# Side-chain changes in a minibinder against a DUF3168 protein

The target is a DUF3168 domain-containing protein from Nocardiaceae.

Target sequence: MSEPLDFPDAELVTMALLDDLGWTCTALPDPAEWAKLGTIIAINRVGGGCDDGITDRALMSVVVVDATRPKAWATAAKVRCRILGAARSLAGGFLIDNTREEVGNTQEPDLAGDNRFVESSYWISFRAQ

Starting binder: PRYVGRMSPEANRLLARLLAQLRFSPDFLSDVAFPEEIWEEAQRAEGEEFDELLRRVREHAAR

Folding the sequences together gives this model.
Amino acid sequence: MSEPLDFPDAELVTMALLDDLGWTCTALPDPAEWAKLGTIIAINRVGGGCDDGITDRALMSVVVVDATRPKAWATAAKVRCRILGAARSLAGGFLIDNTREEVGNTQEPDLAGDNRFVESSYWISFRAQ
Amino acid sequence: PRYVGRMSPEANRLLARLLAQLRFSPDFLSDVAFPEEIWEEAQRAEGEEFDELLRRVREHAAR
């Protein structure tokens, strides 16, 4: 008997989808490495689930940090286009069912200076495969 | 390039926020090594505790 099908790891799939846009991660490395990272795309599953037994709908948090505020917004815009265009496409060898924006690109109002931290969230869904 | 590690989503987001607040100048690079307890606190801190941690790190980085 073959292994039962399972839902893809939404974090790994999303990292594969975005890997050419920046340094993707589910966990930032030791602070000693931070100066070397360049464009950072932090990706984490923060919610969702499979309420119908058929489709896993993952709520994904995406954070972009880049060298400057304009670069961060530019990278975040590329991330948005990539995710919203990913419905019914393959990433990391897995088929993405659908994608939807939950919270568009935004910045916290209280970050001082050159605010290079842009965050967003998306629903990304999969069937077992 | 990718990095997959074990960290709660909230901790990863807050560390990315911390990274975004740090200034990477030549003088700052010699101060990048935080005391290990700050790193451990950042992985566990939530809410107001993390905001206080960010304030302490910014003050350290500005020195």

Every structure and binding outcome here comes from a computer model judging predicted interfaces, and none is measured.

## Step 1: Position 12

Phenylalanine in place of the binder's Asn12 is predicted to diminish binding. From the first helix, Asn12 hydrogen-bonds to the target's Asn44 and to the backbone of its Thr26 and Leu28. The variant has no reliable pose, but a phenyl ring cannot make those bonds, which probably explains the loss.

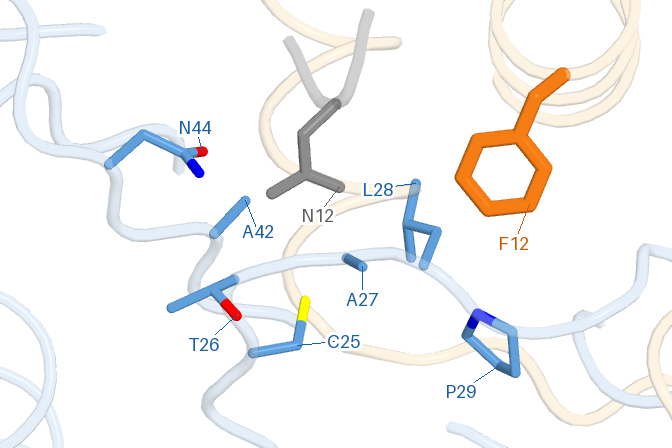
Phenylalanine (new side chain, orange) in place of Asn12 (old, gray), overlaid on the parent's pose near target Thr26, Leu28 and Asn44 (blue). The close-ups each come from a single predicted structure, whose polar contacts are dashed; only those that persist from model to model count as bonds in the text.

## Step 2: Position 12

With glutamine in place of Asn12, the binder underperforms its parent, still the starting design, in silico. The model cannot place this variant with confidence. Glutamine keeps the amide but adds a methylene, so the hydrogen bonds to the target seem to depend on reach as well as polarity.

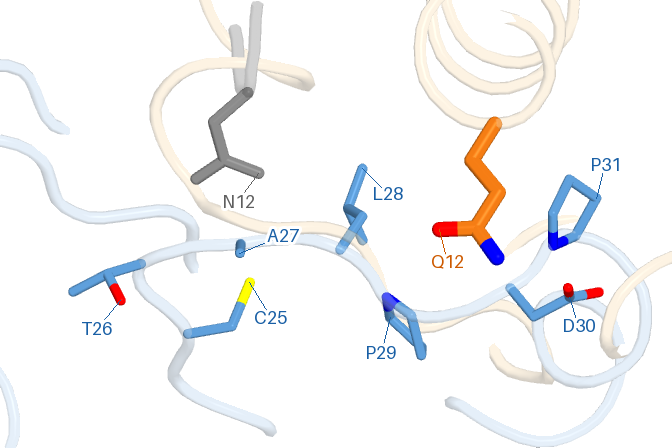
Glutamine in place of Asn12, overlaid on the parent's pose beside target Thr26, Ala27 and Leu28.

## Step 3: Position 3

Valine in place of Tyr3 is predicted to diminish binding. The tyrosine lies against target Trp23 and Ala27, while its backbone pairs with that of target Thr24 and Thr26. Valine could in principle keep the pairing, so the missing ring is the likelier cause, though the new pose is uncertain.

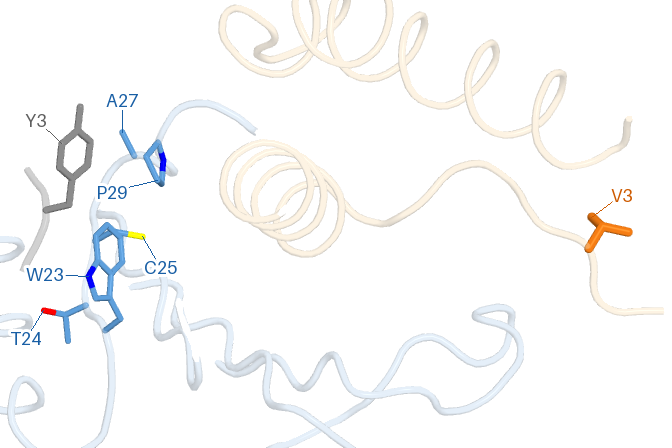
Valine in place of Tyr3, overlaid on the parent's pose near target Trp23, Thr24 and Ala27.

## Step 4: Positions 2 and 7

Glutamine in place of Arg2, together with valine in place of Met7, underperforms in silico. In the parent, Arg2 rests against target Met15 and Asp19, and Met7 against target Ala27. No dependable pose emerges. Losing a positive charge near Asp19 could hurt, as could shortening residue 7.

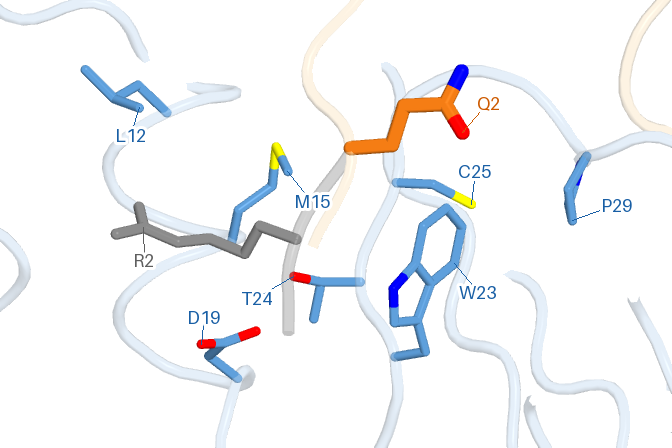
Glutamine in place of Arg2, with target Met15, Asp19 and Trp23.

## Step 5: Positions 21 and 36

Isoleucine in place of Gln21 and arginine in place of Glu36 are together predicted to boost binding greatly. Residue 21 touches target Leu111 before and after, but now offers it a fully hydrophobic partner. On the second helix, Glu36 has no steady contact, whereas Arg36 forms a salt bridge with target Asp30 and leans on target Pro31.

Other contacts shift too: binder Ala16 meets target Phe117, and binder Leu22 leaves target Trp34. Both changes make chemical sense, and neither is tested alone. This variant becomes the parent.

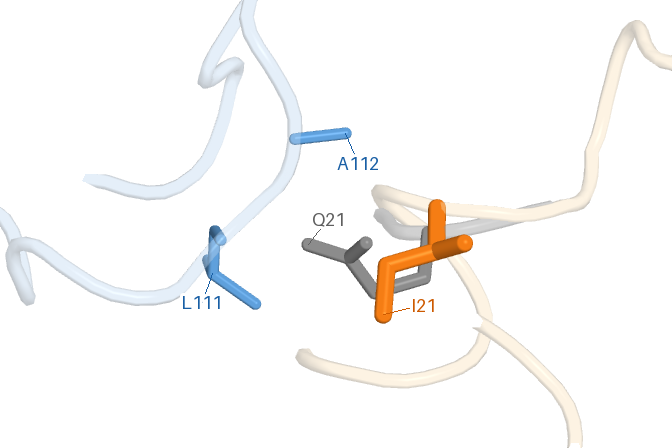
Isoleucine in place of Gln21, beside target Leu111 and Ala112.

## Step 6: Positions 16 and 17

A variant with tryptophan in place of Ala16 and glycine in place of Arg17 underperforms badly in silico. Both original residues touch target Phe117, and Arg17 also contacts target Leu111 and pairs with target Glu108. With no trustworthy pose, the reasons are inferred: tryptophan may not fit, while glycine gives up the salt bridge and may loosen the helix.

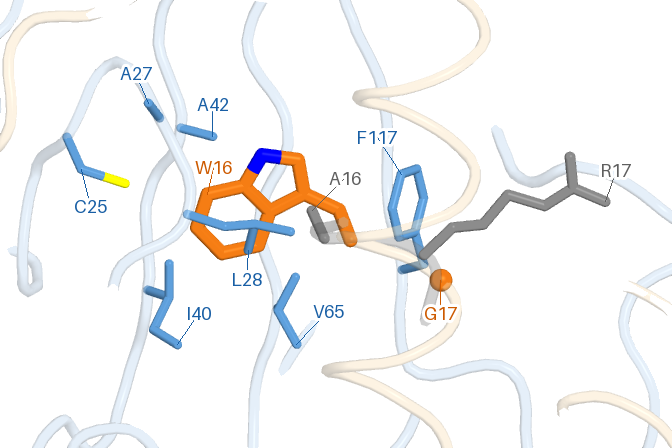
Tryptophan in place of Ala16 and glycine in place of Arg17, with target Leu28, Val65 and Phe117.

## Step 7: Positions 5 and 17

Tyrosine in place of both Gly5 and Arg17 is predicted to diminish binding sharply. The backbone of Gly5 hydrogen-bonds to target Thr26, and a bulky residue might distort that loop. Tyrosine at 17 also lacks the charge that complements target Glu108. The pose is too uncertain to separate these possibilities.

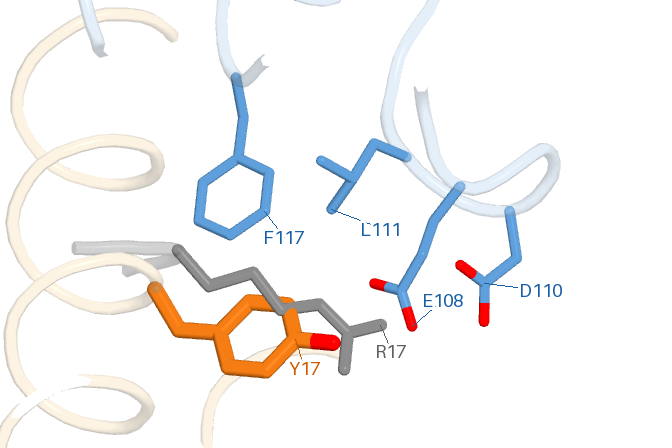
Tyrosine in place of Arg17, overlaid on the parent's pose near target Glu108, Leu111 and Phe117.

## Step 8: Positions 12 and 58

With aspartate in place of Asn12 and glutamate in place of Arg58, the binder underperforms by a wide margin in silico. It finds no convincing pose. Aspartate matches asparagine in size, but its side chain cannot donate hydrogen bonds to the target backbone. Arg58, on the third helix, only grazes target Glu108, yet a glutamate there might be repelled.

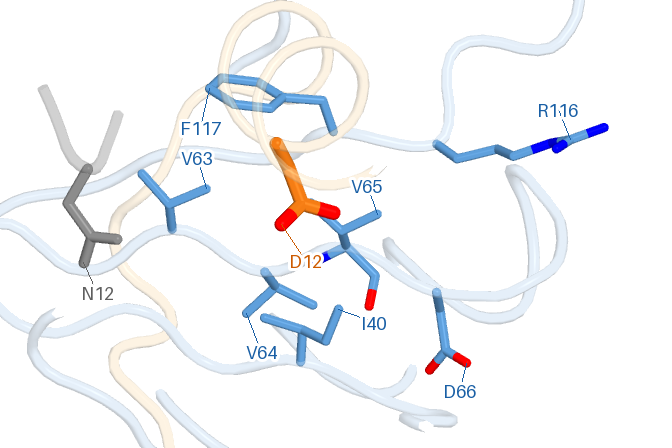
Aspartate in place of Asn12, overlaid on the parent's pose, with target Val63, Val65 and Phe117.

## Step 9: Positions 13 and 19

Leucine in place of Arg13 plus tryptophan in place of Leu19 is predicted to diminish binding. Arg13 forms salt bridges with target Glu108 and Glu119, whereas Leu13 simply touches target Val63. Trp19 keeps leucine's contacts with target Trp34, Ile40 and Val65, loses target Leu28, and adds a hydrogen bond to the Trp34 backbone. The lost salt bridges are a plausible cause, though the paired changes leave that open.

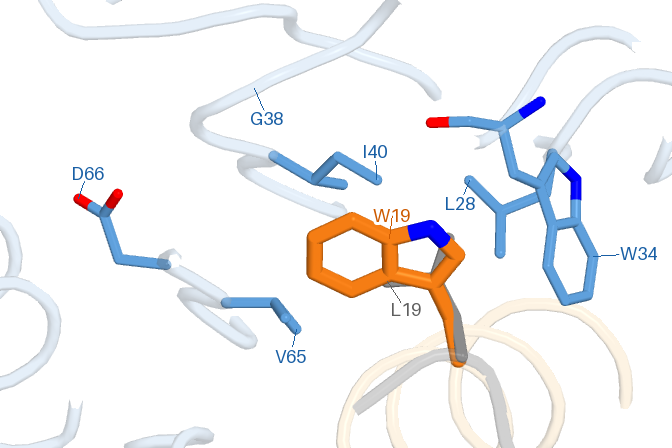
Tryptophan in place of Leu19, among target Trp34, Ile40 and Val65.

## Step 10: Position 24

Glycine in place of Phe24 outperforms the parent in silico. The phenylalanine sits against target Ala67, while glycine only brushes target Arg116. Nearby, binder Ala20, Leu22 and Arg23 gain contacts with target Arg116, Trp34 and Val65 respectively, although Leu19 and Arg23 lose theirs with target Leu28 and Ala35. Removing the ring may let the end of the helix settle differently. Gly24 is carried forward.

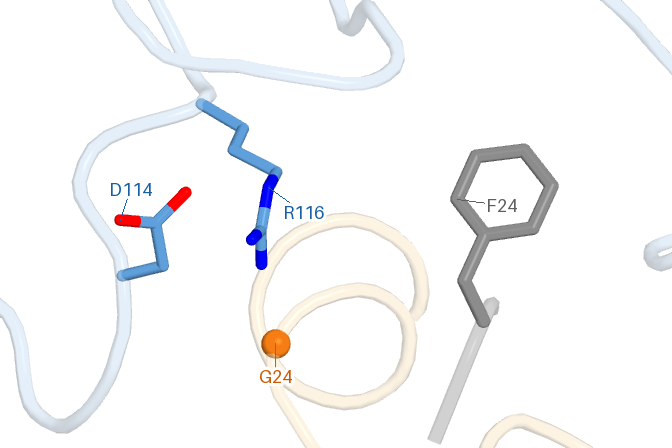
Glycine in place of Phe24 near target Asp114 and Arg116, with the old binder overlaid on the new pose.

## Step 11: Position 7

Lysine in place of Met7 is predicted to diminish binding. Both side chains touch target Ala27, and binder Arg17 even gains a salt bridge with target Asp110, so the contacts do not explain the result.

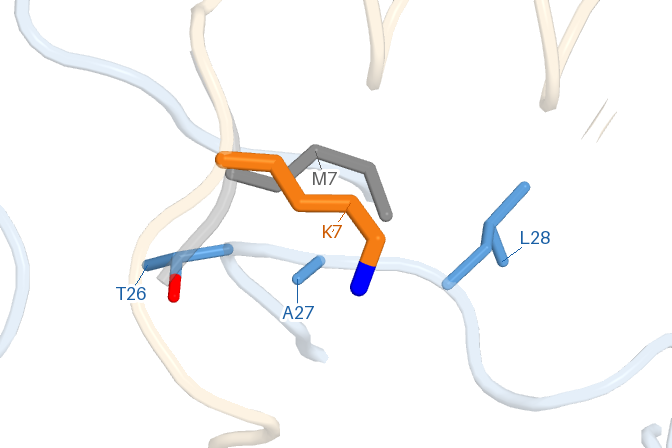
Lysine in place of Met7, beside target Thr26, Ala27 and Leu28.

## Step 12: Positions 4 and 18

Combining tyrosine in place of Val4 with valine in place of Leu18 is predicted to boost binding. Val4 has no stable contact in the parent, while Tyr4 reaches target Leu12, Met15 and Thr26 and hydrogen-bonds to target Asp9. Residue 18 touches target Trp34 either way, though binder Leu15 and Leu22 lose hold of that ring.

A ring with a polar tip seems well suited to a hydrophobic patch edged by an acid, but the tyrosine's share of the gain is not isolated. Both changes join the parent.

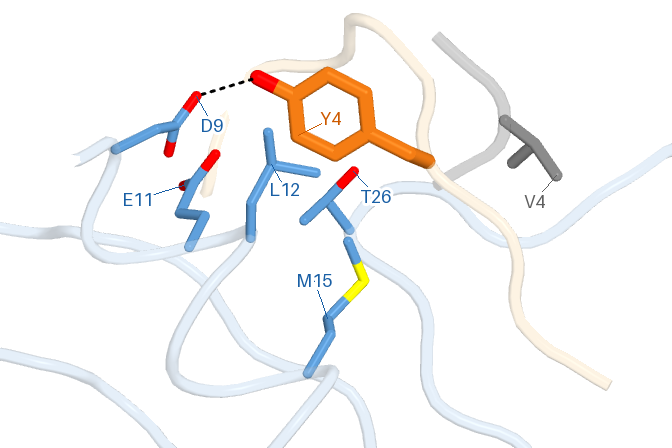
Tyrosine in place of Val4 near target Asp9, Leu12 and Met15, with the old binder overlaid on the new pose.

## Step 13: Positions 15 and 20

Given phenylalanine in place of Leu15 and valine in place of Ala20, the design underperforms severely in silico. Leu15 normally meets target Leu28, and Ala20 nestles against target Val65 and Phe117. The variant cannot be placed reliably. Both changes add bulk where room may be short, and valine also favors helices less than alanine does.

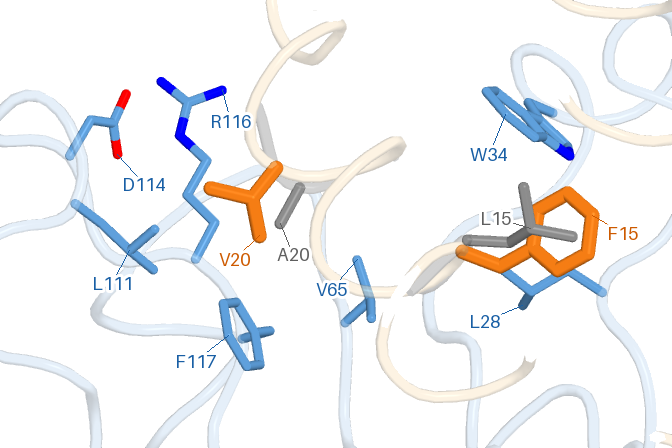
Valine in place of Ala20 and phenylalanine in place of Leu15, with target Leu28, Val65 and Phe117.

## Step 14: Positions 12 and 16

Tyrosine in place of Asn12 and isoleucine in place of Ala16 are predicted to diminish binding greatly. Tyr12 hydrogen-bonds to the backbone of target Cys25 and Ile43, abandoning asparagine's bonds. Ile16 keeps target Phe117 and adds target Leu28, Ala42 and Val63.

However, binder Pro9 loses target Asn44 and Val46, and the salt bridge to target Glu119 passes from binder Arg13 to Arg17. The larger residues may win their local contacts by prying the start of the helix away.

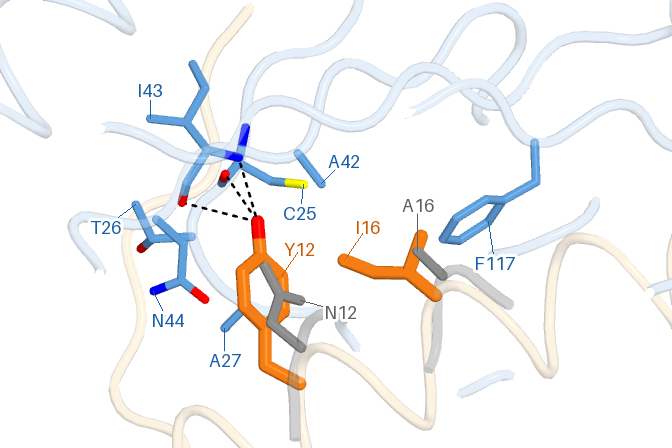
Tyrosine in place of Asn12 and isoleucine in place of Ala16, with target Cys25, Ile43, Asn44 and Phe117.

## Step 15: Positions 16 and 19

The pairing of glutamate in place of Ala16 with asparagine in place of Leu19 underperforms heavily in silico. In the parent, Ala16 faces target Phe117, and Leu19 target Trp34 and Ile40. The new pose is unresolved, but burying polar groups against this hydrophobic surface would probably be costly.

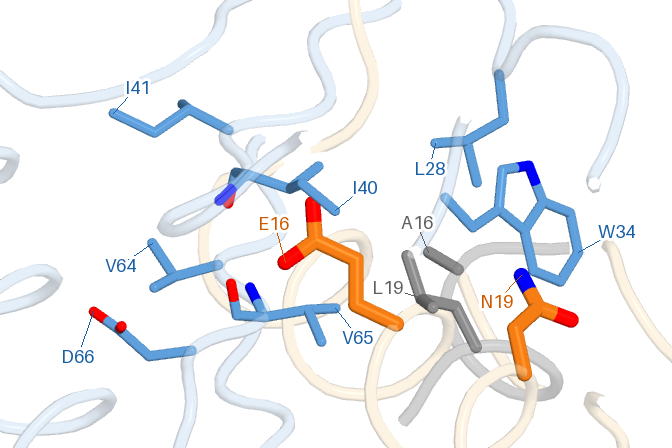
Asparagine in place of Leu19 and glutamate in place of Ala16, overlaid on the parent's pose near target Trp34, Ile40 and Val65.

## Step 16: Positions 12 and 36

Serine in place of Asn12, along with tyrosine in place of Arg36, is predicted to diminish binding steeply. The model settles on no clear pose. Serine is probably too short to reproduce asparagine's hydrogen bonds, and tyrosine cannot keep the salt bridge to target Asp30.

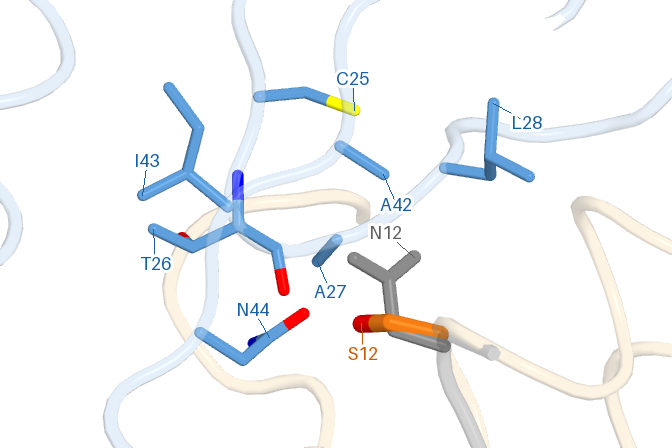
Serine in place of Asn12, overlaid on the parent's pose near target Thr26, Leu28 and Asn44.

## What this target wants

The best design is the one from step 12, which far outperforms the start in silico and has a confidently predicted interface. It carries Tyr4, Val18, Ile21, Gly24 and Arg36.

Its sequence: PRYYGRMSPEANRLLARVLAILRGSPDFLSDVAFPREIWEEAQRAEGEEFDELLRRVREHAAR

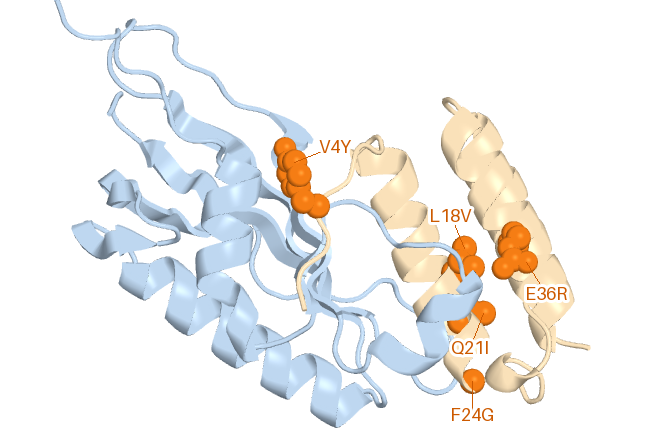
The whole final complex, with the target pale blue, the binder pale orange and side chains that differ from the start as orange spheres.

In the binder's opening loop, the predictions favor aromatic residues: Tyr3 against target Trp23, and Tyr4 across target Leu12 and Met15. They also favor keeping Arg2 near target Asp19, Gly5 beside target Thr26, and methionine over lysine at 7.

On the first helix, they favor Asn12, whose short amide bonds to the target backbone, and every variant replacing it does worse. Arg13 and Arg17 complement target Glu108, with Arg13 also reaching target Glu119. The target's hydrophobic surface appears to suit small residues at binder positions 16 and 20 and aliphatic ones at 15, 18, 19 and 21, while glycine beats phenylalanine at 24. On the second helix, Arg36 and Trp39 engage the target loop around Asp30 and Pro31.

Many of these preferences rest on paired changes, and Trp39 is never varied. Within those limits, the predictions argue against replacing Asn12, removing the salt-bridging arginines, enlarging residues 15, 16 and 20, or putting polar side chains at 16 and 19.